# Designing a minibinder for a META domain-containing protein

The target is a META domain-containing protein from Rhodospirillales.

Target sequence, possibly a single domain: MSKLFSLILGTLLFAACTAETPDSFVGKEYKLQNAPANAEITLGFDGKENRFFGKSAINNYFGSYTLDGDKITFGPAGATMMAGPQELMTAEQEYLQFLPTVKQFKLDGEKLTLSGADGKELVFEETGTVSEN

Starting minibinder: GITIEYEPKDDYVIIYVYVDDPNEKYYDVFLAASDAVLEAHEKYDVDPDNIFVVKIYVPGKPPQNYAVTIDDDLILFSPLPEESN

Structure prediction before any mutation:
Amino acid sequence: MSKLFSLILGTLLFAACTAETPDSFVGKEYKLQNAPANAEITLGFDGKENRFFGKSAINNYFGSYTLDGDKITFGPAGATMMAGPQELMTAEQEYLQFLPTVKQFKLDGEKLTLSGADGKELVFEETGTVSEN
Amino acid sequence: GITIEYEPKDDYVIIYVYVDDPNEKYYDVFLAASDAVLEAHEKYDVDPDNIFVVKIYVPGKPPQNYAVTIDDDLILFSPLPEESN
């Protein structure tokens, strides 16, 4: 008699846990793998108004993006302009020049891959979640 | 919130960015400033060598001043000396 109600309740909890939790980069922070000069290049996605942000080796960078399925477009980035070691400035410039060429993304668990127009790919690994404040 | 005011000059625009919450995320502040620079660029027909002055005011912090340029797909914030223009 009570067995069927227990199964229904358990199924409801299972469905609630799986149905409305999208696999998404929104609200997460990522770090670029195999960066030139071992540069610290990070990419975070705040869900408020489709913001991206991070560290581009030396400087902070930021912008807005748009999505259409698996297609992503990074809008004009802003960045601070502090100088640093030459090899890090080169890595930073190459990264910031790549972002506007990105057309698609792929998510595979904690791995985020960005693909540009020339077939170049950058692979990021998830490092955490974006703080609320 | 973030409040934007514009002071157009002959050759450039000064953009004032007033931040109410001292804990506002830095990228939200700079994005508001970036959007304001782009709006000023279109509205005030500023010279193609386009230098904007952005002044950011956060409660309890000194003013942050930037010379801002648009370089292809980048909006670049170069720190200015504090309070000197």

All the structures and binding effects described here come from computed models of the complex, not from measurements.

## Helix 1, strand 5 and the loops

The first mutant changes the binder's lysine 25 to isoleucine, phenylalanine 30 to leucine, leucine 74 to glutamate and leucine 76 to lysine. The predicted effect is strongly negative. Originally, Lys25 hydrogen-bonds to the backbone of target Ser131, Phe30 rests on target Phe62 and Thr80, and the leucines meet target Ala77 and Met81. The mutant cannot be placed reliably, so no single substitution takes the blame. The starting sequence remains the working design.

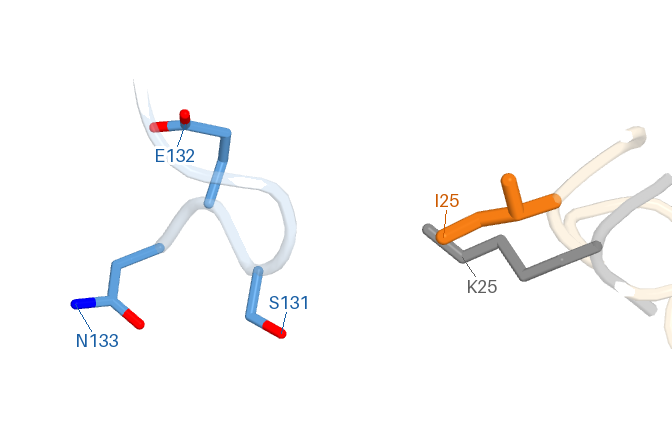
Lysine 25 to isoleucine near target Ser131 and Asn133, with the old side chain gray, the new one orange and target residues blue. These views use one predicted model apiece and draw its polar contacts as dashes; a bond that most other predictions lack is treated as absent in the text.

Changing leucine 31 to phenylalanine and valine 58 to isoleucine has a roughly neutral predicted effect. On helix 1, Phe31 covers target Arg51, Phe62 and Gly63 just as leucine does, while loop position 58 makes no lasting contact. Binder Phe77 picks up target Thr80, and binder Tyr27 loses its hydrogen bond to target Asp46. Neither substitution is kept.

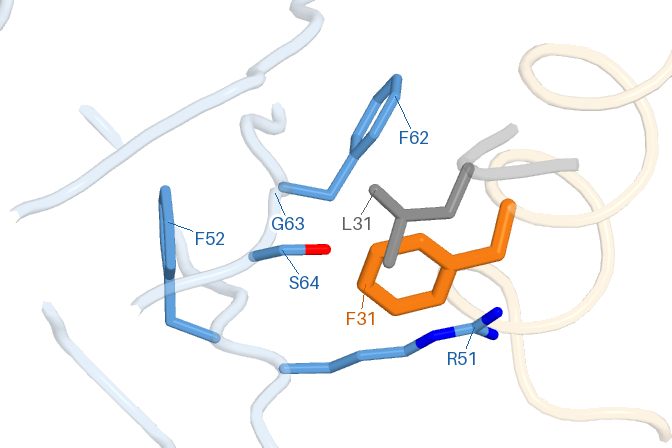
Leucine 31 to phenylalanine beside target Arg51, Phe62 and Gly63.

Lysine 25 to aspartate, tyrosine 27 to glutamate, leucine 31 to glutamate and leucine 74 to lysine together give a far poorer predicted binder. No dependable binding mode emerges. Tyr27 and Leu31 normally lie against target Phe53 and Phe62, respectively, so the cost of burying charges against aromatic rings may contribute.

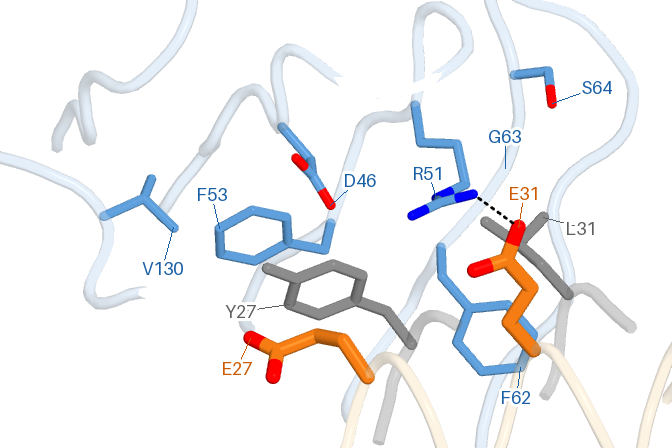
Tyrosine 27 and leucine 31, each to glutamate, near target Asp46, Arg51, Phe53 and Phe62.

On strand 5, leucine 74 to tyrosine plus phenylalanine 77 to isoleucine is predicted to destabilize the complex severely. In the working design, Leu74 touches target Ala77, and Phe77 sits against target Phe62 and Ala79. The mutant's position is too uncertain to say what replaces these contacts.

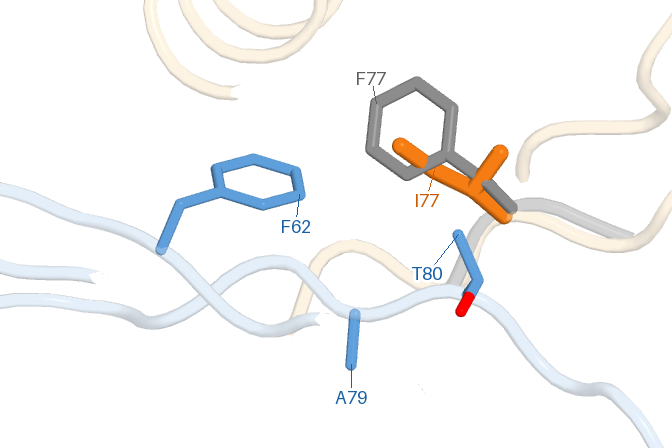
Phenylalanine 77 to isoleucine near target Phe62, Ala79 and Thr80.

With leucine 76 to threonine and phenylalanine 77 to leucine, the design is expected to be a much weaker binder. Thr76 still meets target Met81, and Leu77 keeps the backbone hydrogen bonds to target Ala79 and Met81. Its side chain reaches target Phe62 but no longer Ala79. Both replacements offer less nonpolar surface, and either could matter.

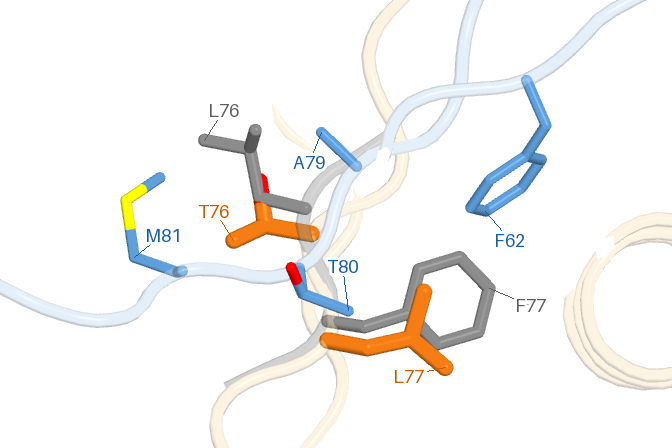
Leucine 76 to threonine and phenylalanine 77 to leucine beside target Phe62, Ala79 and Met81.

Lysine 25 to phenylalanine, in the loop before helix 1, has a strongly negative predicted effect. The ring lies along the target's tail, Ser131 to Asn133, but cannot supply lysine's hydrogen bond. Binder Tyr27 also loses its bond to target Asp46. Since the Phe31 mutant tolerates that second loss, the missing polar side chain seems the likelier cause.

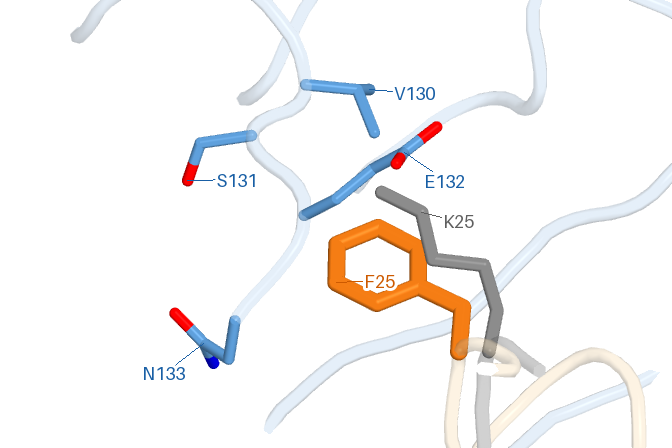
Lysine 25 to phenylalanine alongside target Val130 to Asn133.

Valine 58 to phenylalanine leaves predicted stability about the same. Neither side chain engages the target consistently from this loop, and valine stays.

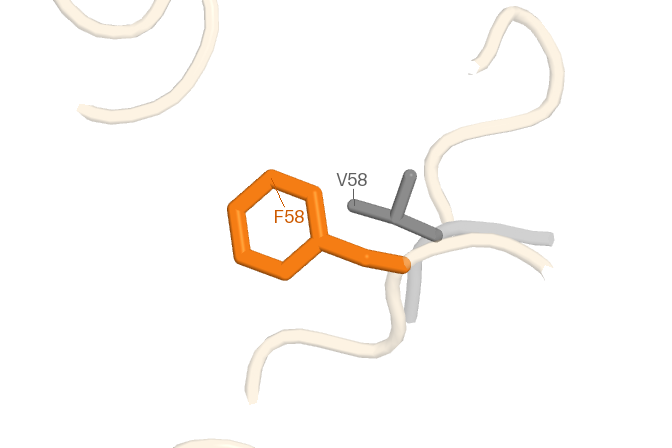
Valine 58 to phenylalanine, with no target residue close enough to show.

Taken alone, phenylalanine 77 to isoleucine makes a poorer predicted binder. Like leucine, isoleucine preserves the backbone pairing and the contact with target Phe62 but gives up packing against target Ala79. The aromatic ring appears to span this patch better than either shorter side chain.

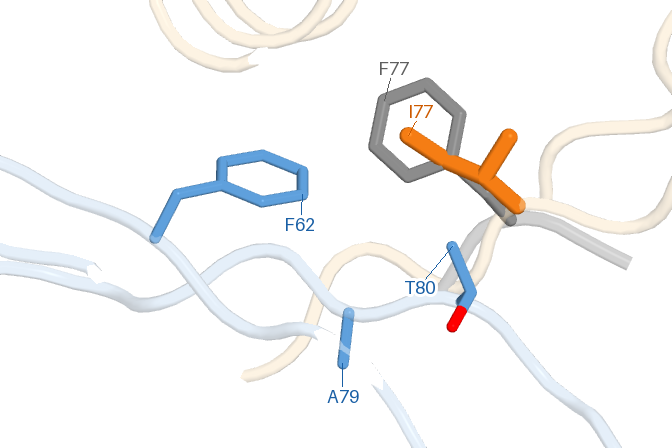
Phenylalanine 77 to isoleucine with target Phe62, Ala79 and Thr80.

## The helix face and the approach to strand 5

The next mutant combines aspartate 28 to arginine, aspartate 73 to histidine, leucine 74 to methionine and isoleucine 75 to leucine. It is predicted to stabilize the complex and becomes the working design. On helix 1, position 28 switches its salt bridge from target Arg51 to target Asp46, as suits its reversed charge. Loop position 73 trades a backbone hydrogen bond with target Ala77 for contact with target Pro76.

Met74 still touches target Ala77, Leu75 retains the backbone pairing with target Ala77 and Ala79, and binder Lys25 gains a hydrogen bond to target Ser131. The new salt bridge may help, but its share cannot be separated from the rest.

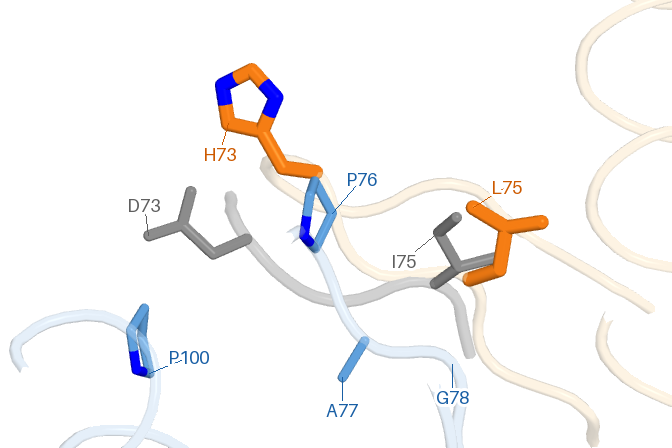
Isoleucine 75 to leucine and aspartate 73 to histidine near target Pro76, Ala77 and Gly78.

For phenylalanine 30 to methionine, the predicted effect is positive, and the substitution is carried forward. Met30 stays on target Phe62 but lets go of target Thr80, while binder His73 eases away from target Pro76. These losses do not explain the gain, though flexible methionine may fit more comfortably against the target's ring.

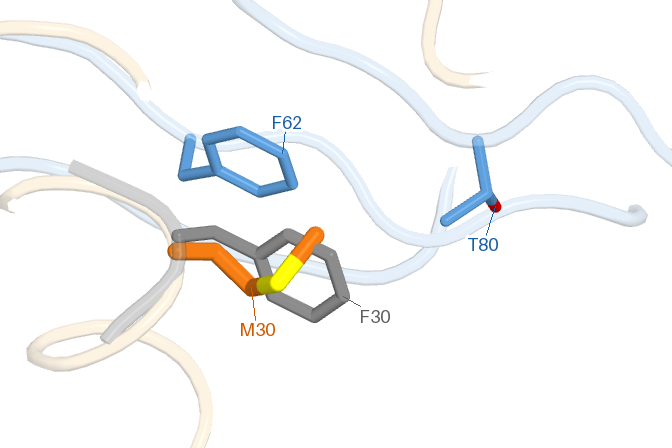
Phenylalanine 30 to methionine beside target Phe62 and Thr80.

Asparagine 23 to aspartate with tyrosine 27 to glutamate yields a far poorer predicted binder. Loop position 23 loses its backbone hydrogen bond to target Asn133. Glu27 still touches target Phe53, but lacks tyrosine's contacts with target Asp46 and Val130, and binder Lys25 loses a bond to target Ser131. Repulsion between Glu27 and target Asp46 is a plausible contributor.

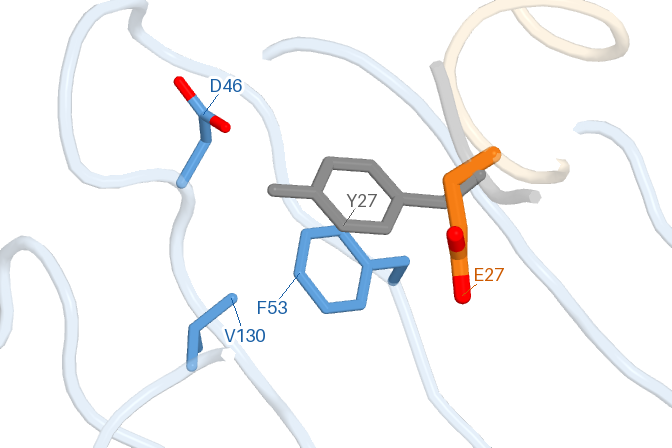
Tyrosine 27 to glutamate among target Asp46, Phe53 and Val130.

Pairing tyrosine 27 to glutamate with methionine 30 to arginine is predicted to destabilize the complex greatly. The model finds no trustworthy arrangement. Side chains that cover target Phe53 and Phe62 both become charged, which probably suits those nonpolar surfaces badly.

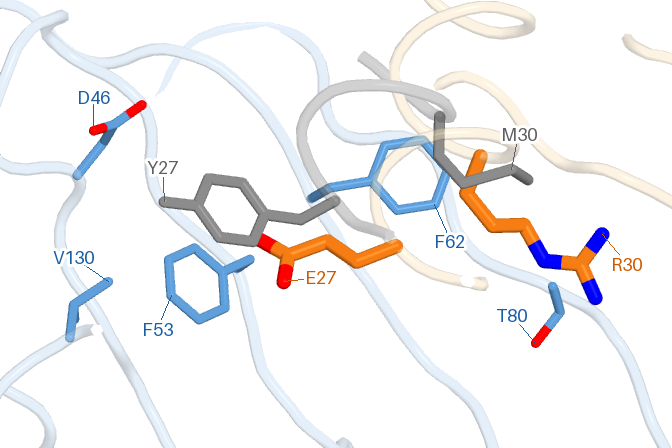
Tyrosine 27 to glutamate and methionine 30 to arginine near target Asp46, Phe53 and Phe62.

## The rim of the interface

A mutant with glutamate 24 to isoleucine and histidine 73 to asparagine is expected to be a stronger binder, and both substitutions enter the working design. Before and after, these loop positions only graze the target, 24 at Asn133 and 73 at Pro76 and Ala77.

The benefit may be indirect. Binder Arg28 gains hydrogen bonds to the backbone of target Ser131 and Glu132, while binder Lys25 exchanges its bond to the Ser131 backbone for backbone pairing with target Asn133. Which substitution is responsible remains open.

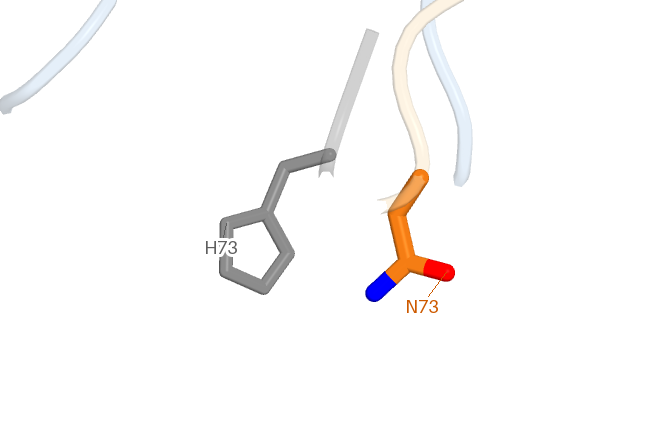
Histidine 73 to asparagine, with no target residue near enough to draw.

On strand 4, tyrosine 66 to isoleucine has a negative predicted effect. Tyrosine just brushes target Thr80, whereas isoleucine has no persistent target contact, and binder Asn73 picks up target Pro76. Such small contact changes leave the result largely unexplained.

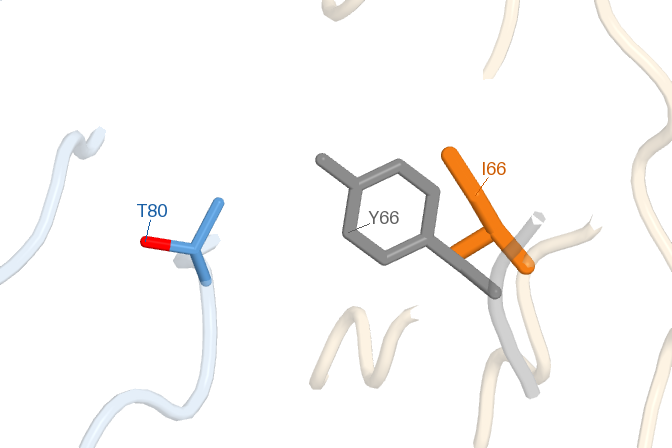
Tyrosine 66 to isoleucine near target Thr80.

## Helix 1 and the target's aromatic patch

Leucine 31 to asparagine gives a poorer predicted binder. Asn31 still touches target Arg51 and Gly63, and adds a hydrogen bond to the Gly63 backbone, but it leaves target Phe62. Binder Lys25 and Arg28 also lose some of their hold on the target's tail. The new bond apparently cannot repay these losses, which fits with the tolerance for phenylalanine, a residue that keeps the Phe62 contact.

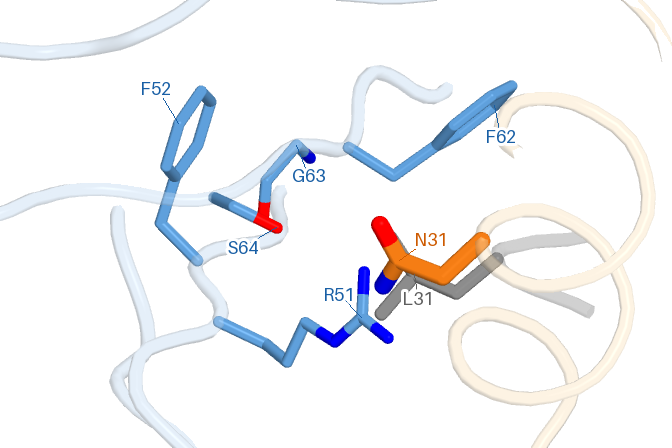
Leucine 31 to asparagine beside target Arg51, Phe62 and Gly63.

Another mutant changes tyrosine 27 to glutamate, arginine 28 to glutamate, methionine 30 to arginine and proline 79 to valine. It is expected to be a much weaker binder, and its placement is unreliable. Tyr27 and Arg28, both partners of target Asp46, turn acidic, and a charge replaces the methionine against target Phe62. These changes probably outweigh the loss of Pro79, which only skims target Met81 and Met82.

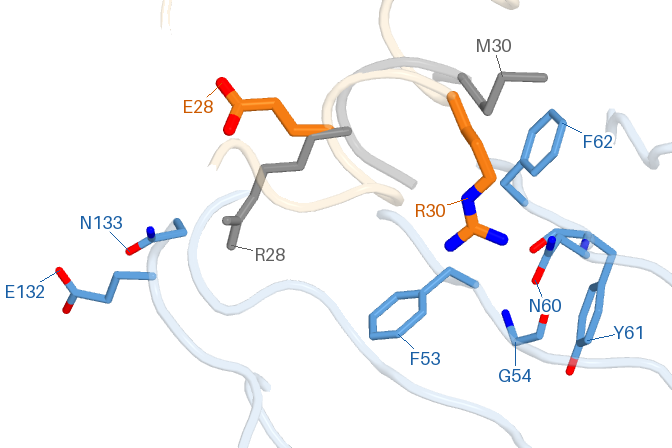
Arginine 28 to glutamate and methionine 30 to arginine, laid onto the working design's pose near target Phe53, Phe62, Glu132 and Asn133.

## What this target wants

The best design overall is a far better predicted binder than the start, with a confidently modelled interface. Its new residues are Ile24, Arg28, Met30, Asn73, Met74 and Leu75.

Final sequence: GITIEYEPKDDYVIIYVYVDDPNIKYYRVMLAASDAVLEAHEKYDVDPDNIFVVKIYVPGKPPQNYAVTIDDNMLLFSPLPEESN

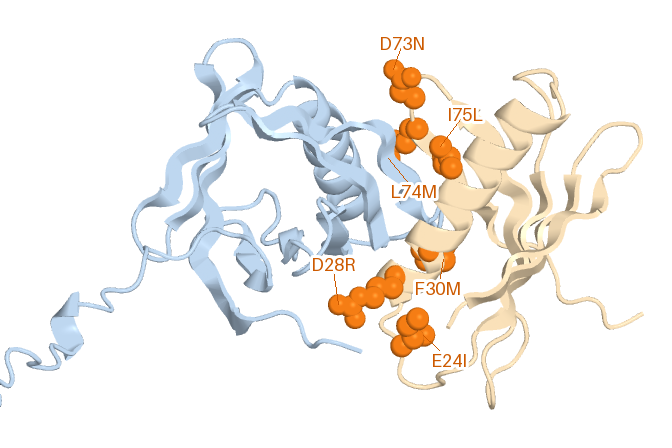
The final complex, with the target pale blue, the binder pale orange and the side chains that differ from the start as orange spheres.

The predictions favor a binder strand whose positions 75 and 77 pair with the backbone of target Ala77, Ala79 and Met81. Nonpolar side chains accompany it, with Met74 now on target Leu96 and Leu76 on target Met81. Around target Phe62, they favor a hydrophobic cluster of methionine at 30, leucine or phenylalanine at 31, and phenylalanine at 77.

Beside that cluster, they favor well-matched polar groups. Binder Tyr27 covers target Phe53 and Val130 while hydrogen-bonding to Asp46. Binder Arg28 forms a salt bridge with the same aspartate and joins Lys25 in holding the target's tail. Binder Tyr26 rests on target Asn60, and binder Asp35 pairs with target Arg51, although neither position is varied.

The models argue against phenylalanine at 25, asparagine at 31, isoleucine at 66 and shorter aliphatic side chains at 77. They also disfavor combinations that put glutamate at 27 or charges against the target's aromatic patch.